# Minibinder variants against a bacterial Imm-5-like domain protein

The target was an Imm-5-like domain-containing protein from bacteria, and the sequence used may cover a single domain. Its binding site combined a hydrophobic surface, a cluster of basic side chains and loops near both ends of the chain.

Target sequence: MPKPRKMLGSVDSPYIISLMNLIETQSKTTIAKWCIDYAEEHILSIYKKAYPNDNRLRDAINASNDWLDGKVKLPMVKKLILEARAAAREAEENPAAQAAARAVAQAATTIHTTTQSLSLAFYGCAAIAYDRVGIDEKAEVYEQIASEECTKMEAALRAIAVENEKNPAKINWYC

Starting minibinder, 67 residues: SEELDDIADLIDETIREMDGSDYRRLKFDLIFLQLQLKAEDITREEVRRVISQYRDNPYGRELLRRI

In silico complex, binder last:
Amino acid sequence: MPKPRKMLGSVDSPYIISLMNLIETQSKTTIAKWCIDYAEEHILSIYKKAYPNDNRLRDAINASNDWLDGKVKLPMVKKLILEARAAAREAEENPAAQAAARAVAQAATTIHTTTQSLSLAFYGCAAIAYDRVGIDEKAEVYEQIASEECTKMEAALRAIAVENEKNPAKINWYC
Amino acid sequence: SEELDDIADLIDETIREMDGSDYRRLKFDLIFLQLQLKAEDITREEVRRVISQYRDNPYGRELLRRI
């Protein structure tokens, strides 16, 4: 039995291209806020269901929000992000929770590395799909879920998007 | 990990050097590797295995030499 994919979607999927196009129009701050809020609202619970007494992901989310609010320094947040990545490595026996931990850790990472916003999409779709239908479905099932969930991610970004943003992130997706 | 960060930096550099090229499949694989490296979701050996598919590509060959 092959291992489940760590990420769902690809950079040439229409729903990913659509999302990338929108992200490119927005500021780094808007992108980071979107990633963190989406992970908190839709992804974190997948992890907490499996590991209810582990607060490392919540701590990374809280610290990244405090950084966006100017309340803490970046080195503090980076330490907590590393703890969130450790949580992901420790969740190997639960693919949905592991993907969720990776999505949350990388969503927090967008405060200083905007290109990691794609990690929210790819790991987030895996977390949601595996939580919903498990790891033994046909590829078309996972593709449909990824398409639907990335569309929701895009709608969430569009809801806070700034029309004619004057300081769009200068993202090079190839770096 | 410092090792994985160094590999991610090499990949970033290679992607920039490929700007304007039509090596689309290699570019996509490098983007995925970079995301996984930054998430600490991949090992150096796994990165080398993916890049080894591109031994006949000048950018793939140079990356293998440096990694």

All structures and binding outcomes described here came from computational prediction, and none was measured.

In the starting model, binder helix 2 laid Phe28, Phe32 and Leu35 across target Met7, Val11, Leu118 and Phe122. The following loop presented Glu40 and Asp41 to the basic cluster, while helix 1 reached the target's C-terminal tail. Each trial changed the running best, initially the starting design, and only improvements were carried forward.

## The end of helix 2 and the acidic loop

Asp41Pro was predicted to underperform the running best by a wide margin. Binder Asp41 had formed salt bridges with target Lys6 and Arg102, a hydrogen bond to Tyr123 and a backbone hydrogen bond to Lys6. The variant could not be placed reliably on the target. Proline lacks the charge and restricts the backbone, either of which could have undone this network.

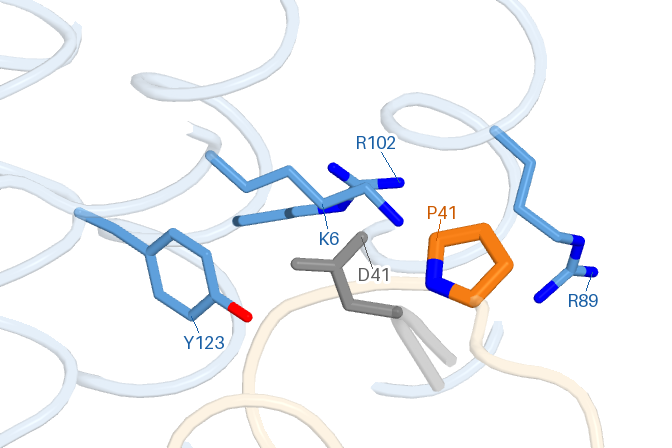
Asp41Pro overlaid on the earlier pose, with the old side chain gray, the new one orange and target Lys6, Arg89, Arg102 and Tyr123 blue. The close-ups each come from a single predicted structure, whose polar contacts are dashed; the text follows the consensus of the predictions, so the two can differ.

Variant Glu40Trp showed essentially no change in predicted affinity. In the binder's loop, Glu40 had made salt bridges with target Arg85 and Arg89. Tryptophan gave these up and rested against Leu82 and Arg85, so nonpolar contact may have offset the lost charge pairs in this design.

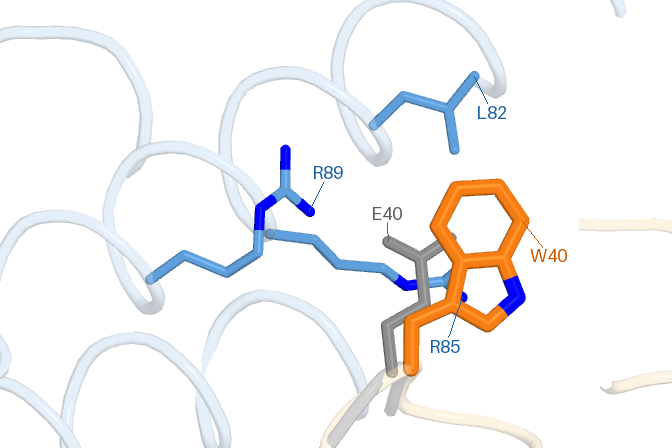
Glu40Trp beside target Leu82, Arg85 and Arg89.

Relative to the running best, Ala39Tyr made the modelled interaction far weaker. At the end of binder helix 2, alanine had fitted against target Gln106 and Tyr123. No dependable complex emerged with tyrosine, suggesting that a space suited to a methyl group could not hold a ring.

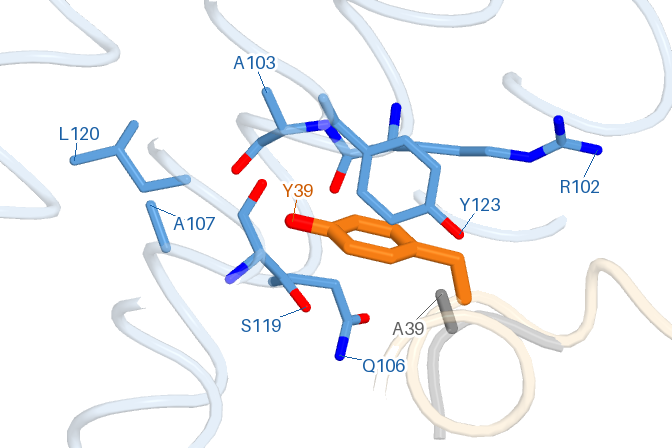
Ala39Tyr superimposed on the earlier pose, among target Arg102, Gln106, Ser119 and Tyr123.

In the Asp41Arg variant, the predicted interaction was greatly weakened, and the binder's placement became uncertain. Arginine put a long, positive side chain where aspartate had paired with target Lys6 and Arg102, probably turning attraction into repulsion.

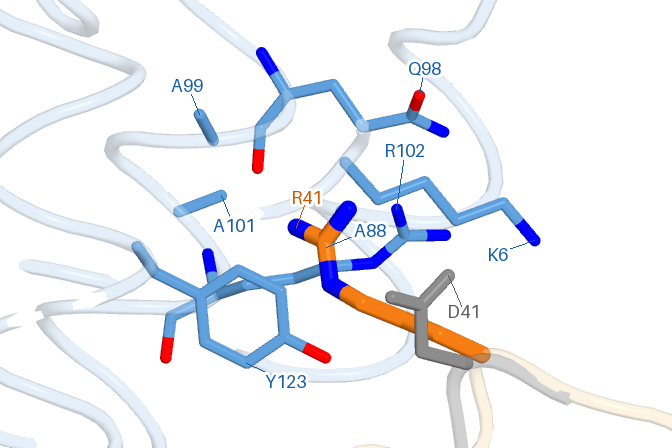
Asp41Arg laid onto the earlier pose, near target Lys6, Arg102 and Tyr123.

In silico, Ala39Lys was expected to lower affinity sharply, and it yielded no trustworthy binding geometry. Lysine is flexible but much longer than alanine. Together with the tyrosine result, this pointed to a lack of room beside target Gln106 and Tyr123, perhaps compounded here by nearby positive charges.

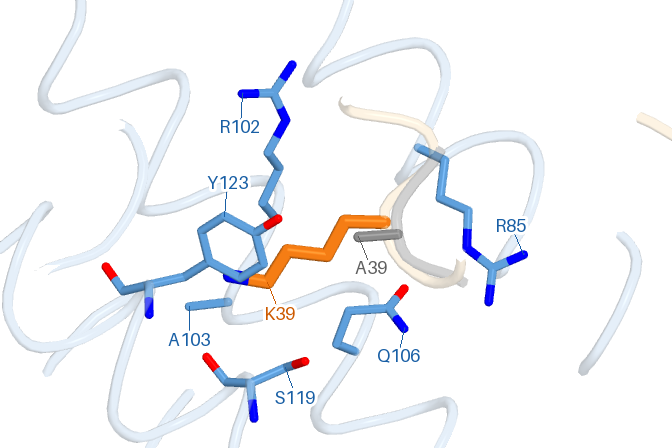
Ala39Lys overlaid on the earlier pose, with target Arg85, Arg102, Gln106 and Tyr123.

## The middle of helix 2 and the nearby loop

Gln34Glu was predicted to outperform the running best and was carried forward. Binder Gln34 had only grazed target Thr115 and Gln116, and glutamate merely brushed Gln116. Elsewhere, binder Asp19 gained contact with target Tyr174, and binder Phe28 with target Cys175. An added negative charge might suit this basic site, but the local contacts did not explain the gain.

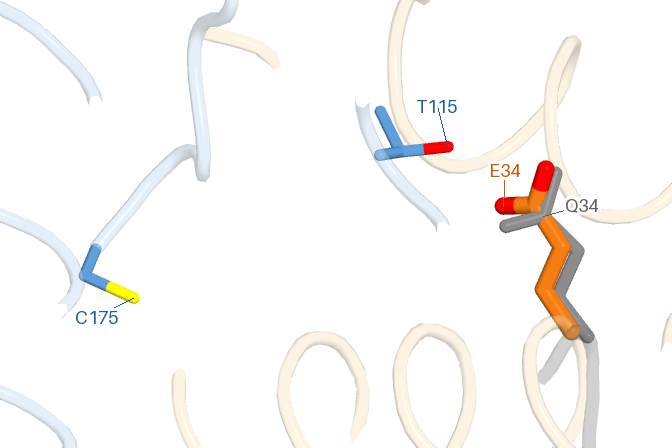
Gln34Glu with target Thr115 and Cys175.

Variant Asp41Glu gave about the same computed affinity. The longer acid kept the salt bridge to target Arg102 and the hydrogen bond to Tyr123, but lost both polar links to Lys6. Binder Lys27 and Glu34 gained hydrogen bonds to the target's Trp173 backbone and Thr115, respectively. Set against proline and arginine, this suggested that the carboxylate mattered more than its exact reach. Aspartate stayed.

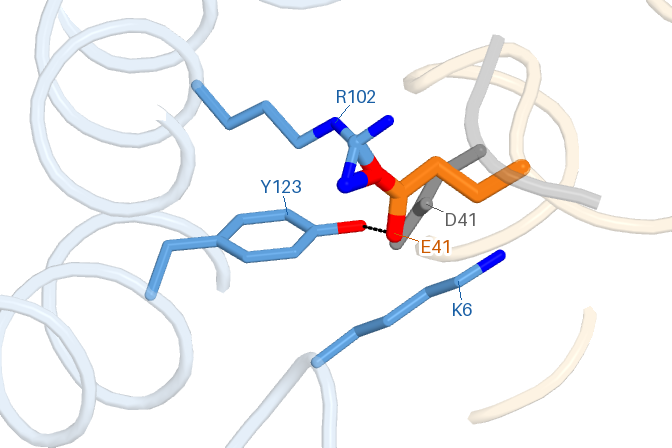
Asp41Glu facing target Lys6, Arg102 and Tyr123.

Compared with the running best, Glu40Arg made the predicted interaction weaker. The salt bridges to target Arg85 and Arg89 disappeared, and the new arginine found no lasting partner, plausibly because those like charges repelled it.

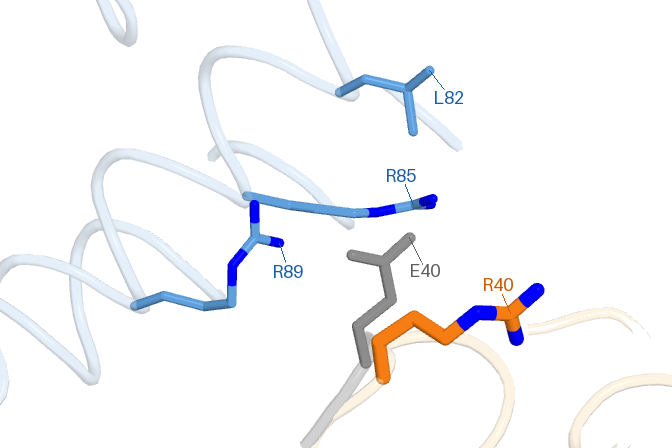
Glu40Arg near target Leu82, Arg85 and Arg89.

In the Phe32Arg variant, the modelled interaction was strengthened, and the substitution joined Gln34Glu in the running best. Binder Phe32 had lain against target Met7, Val11 and Phe122, whereas arginine retained only Met7. However, the hydrogen bonds from binder Lys27 and Glu34 seen with Asp41Glu appeared again, and binder Leu35 reached target Met7, while binder Ile15 left target Tyr174. The helix may have settled more favorably, though those same bonds had brought no gain earlier.

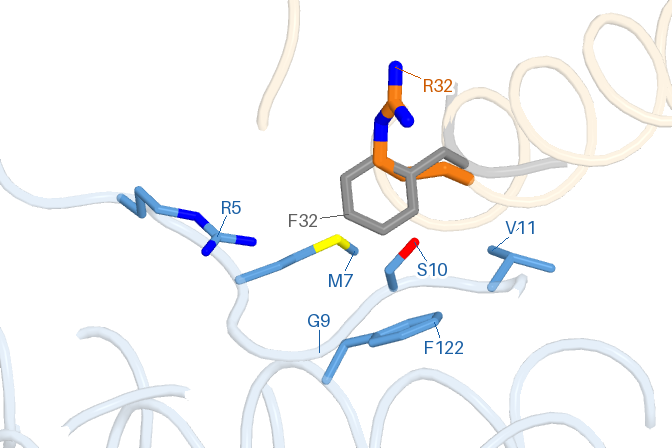
Phe32Arg among target Arg5, Met7, Gly9, Val11 and Phe122.

## Helix 1 and the target's tail

In silico, Asp19Val was not expected to alter affinity appreciably. Binder Asp19, in the loop after helix 1, had no consistent target contact at this stage. Valine leaned on target Tyr174, whose backbone also gained a hydrogen bond from binder Lys27, but these peripheral additions apparently counted for little.

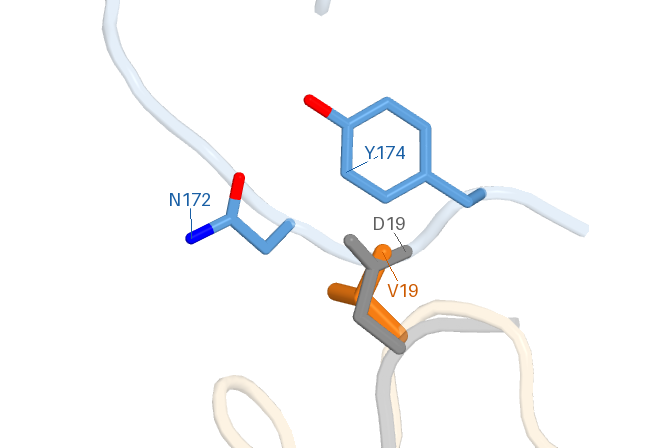
Asp19Val beside target Asn172 and Tyr174.

Arg16His roughly matched the running best in the prediction. Arginine on binder helix 1 had only skimmed target Lys170 and Ile171, and histidine made similarly faint contact with Ile171 and Asn172. Little seemed to depend on this side chain, and neither this substitution nor Asp19Val was kept.

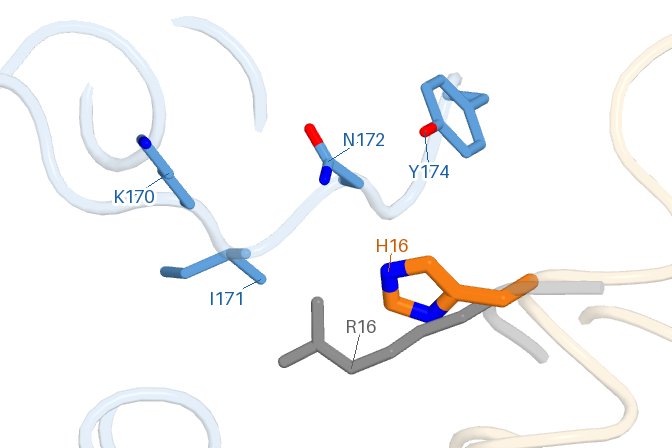
Arg16His alongside target Lys170, Ile171, Asn172 and Tyr174.

## The hydrophobic face of helix 2

Variant Leu35Ile brought a gain in predicted affinity and became the running best. Isoleucine preserved leucine's contacts with target Met7, Gln116, Leu118 and Phe122, and added Ser119 and Tyr123. Further along the helix, binder Arg24 met target Val11, and binder Arg25 formed a salt bridge with target Asp12. Branching closer to the backbone may have let the helix sit better than leucine allowed.

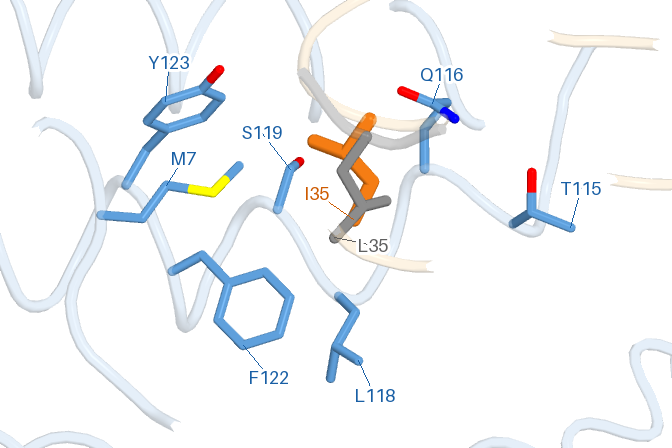
Leu35Ile surrounded by target Met7, Gln116, Leu118, Ser119, Phe122 and Tyr123.

Relative to the running best, Phe28Trp made the computed interaction much weaker. Binder Phe28 had nestled against target Ser10, Val11, Ile16 and Phe122. Tryptophan kept only Val11 of these, instead touching Asp12 and Met20 and hydrogen bonding to the Trp173 backbone. Binder Lys27 switched from that backbone to target Asn172, and binder Arg24 lost target Val11. The larger ring probably did not fit phenylalanine's niche and disturbed its neighbors.

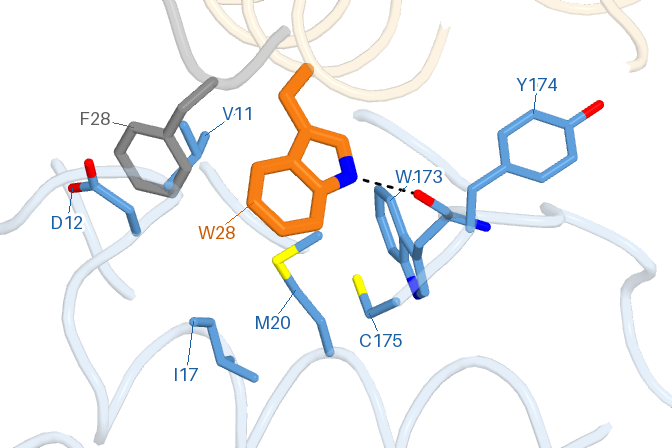
Phe28Trp with target Val11, Asp12, Met20 and Trp173.

In the Ile35Ala variant, the predicted strength of the interaction was preserved. Alanine only lightly touched the surface that isoleucine had covered, but the binder shifted. Its Lys27 and Glu34 lost their hydrogen bonds, its Arg16 traded target Lys170 for Thr113 and the His112 backbone, and its Tyr23 met target Cys175. The new arrangement may have compensated, so packing at position 35 alone did not explain the ranking. Isoleucine was retained.

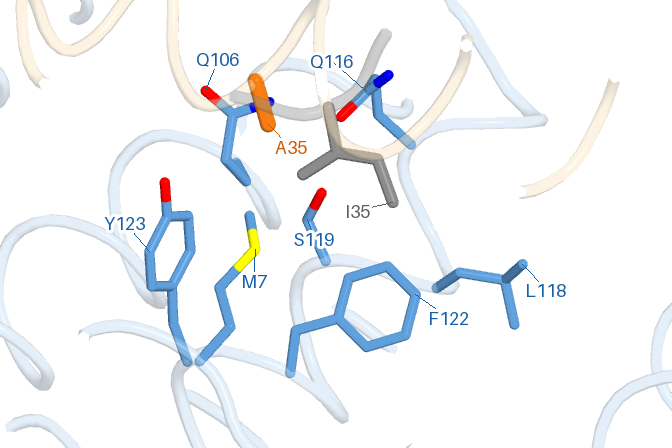
Ile35Ala opposite target Met7, Gln106, Gln116, Ser119 and Tyr123.

## The loop beside target Arg85 and Arg89

In silico, Glu40Arg, now tried with binder Arg32 and Ile35 in place, was expected to leave affinity about the same. It again removed the salt bridges to target Arg85 and Arg89, leaving a glancing contact with Arg102, while binder Phe28 gained target Met20. The revised helix may have cushioned the loss, although the contacts did not establish why. Glutamate stayed.

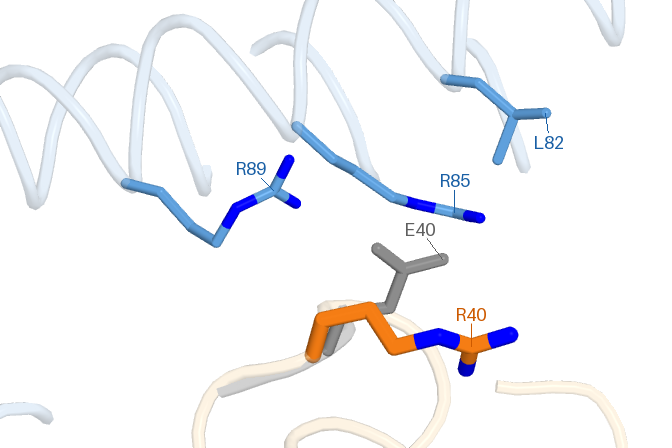
Glu40Arg shown with target Leu82, Arg85 and Arg89.

Glu40Trp, tried on the same design, was predicted to underperform the running best. As before, tryptophan exchanged two salt bridges for contact with target Leu82, while still touching Arg85. This time binder Arg16 also lost its hydrogen bond to the target's Lys170 backbone, and binder Ile35 lost target Gln116. Accommodating the ring may have cost more in this setting than in the starting design.

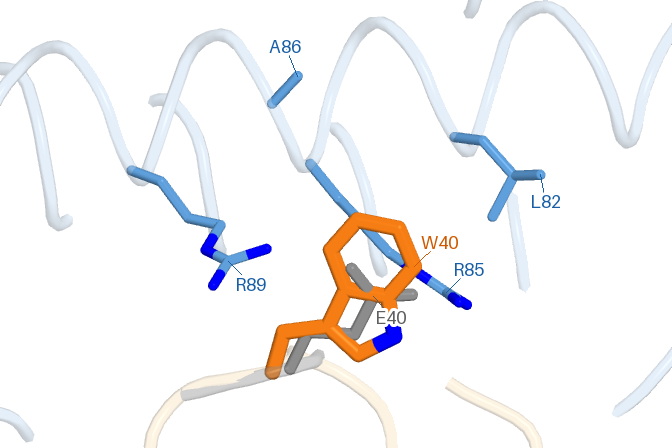
Glu40Trp next to target Leu82, Arg85, Ala86 and Arg89.

## The whole interface

The best design overall was Phe32Arg/Gln34Glu/Leu35Ile. It was predicted to bind far better than the start, with a confidently modelled interface.

Final sequence: SEELDDIADLIDETIREMDGSDYRRLKFDLIRLEIQLKAEDITREEVRRVISQYRDNPYGRELLRRI

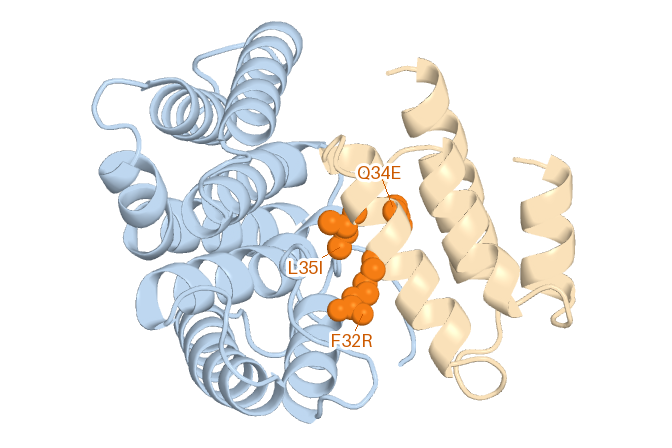
The final complex, with the target pale blue, the binder pale orange and the Phe32Arg/Gln34Glu/Leu35Ile side chains as orange spheres.

The predictions favored an interface carried by binder helix 2 and the loop after it. On the helix, they preferred phenylalanine at 28, against target Val11, Ile16 and Phe122, and isoleucine over leucine at 35, although alanine served there in a shifted pose. Polar side chains suited the flanks. In the final model, binder Glu34 hydrogen bonded to target Thr115, and binder Arg32 lay on target Met7 and Phe122 and bonded to the Gly9 backbone, despite the like charge of target Arg5 nearby.

Toward the target's basic cluster, the predictions favored a small residue at binder position 39 and an acid of either length at 41. Glutamate was the safest choice at 40, where the cost of replacement depended on the rest of the design. They argued most strongly against tryptophan at 28, bulky side chains at 39, and proline or a positive charge at 41.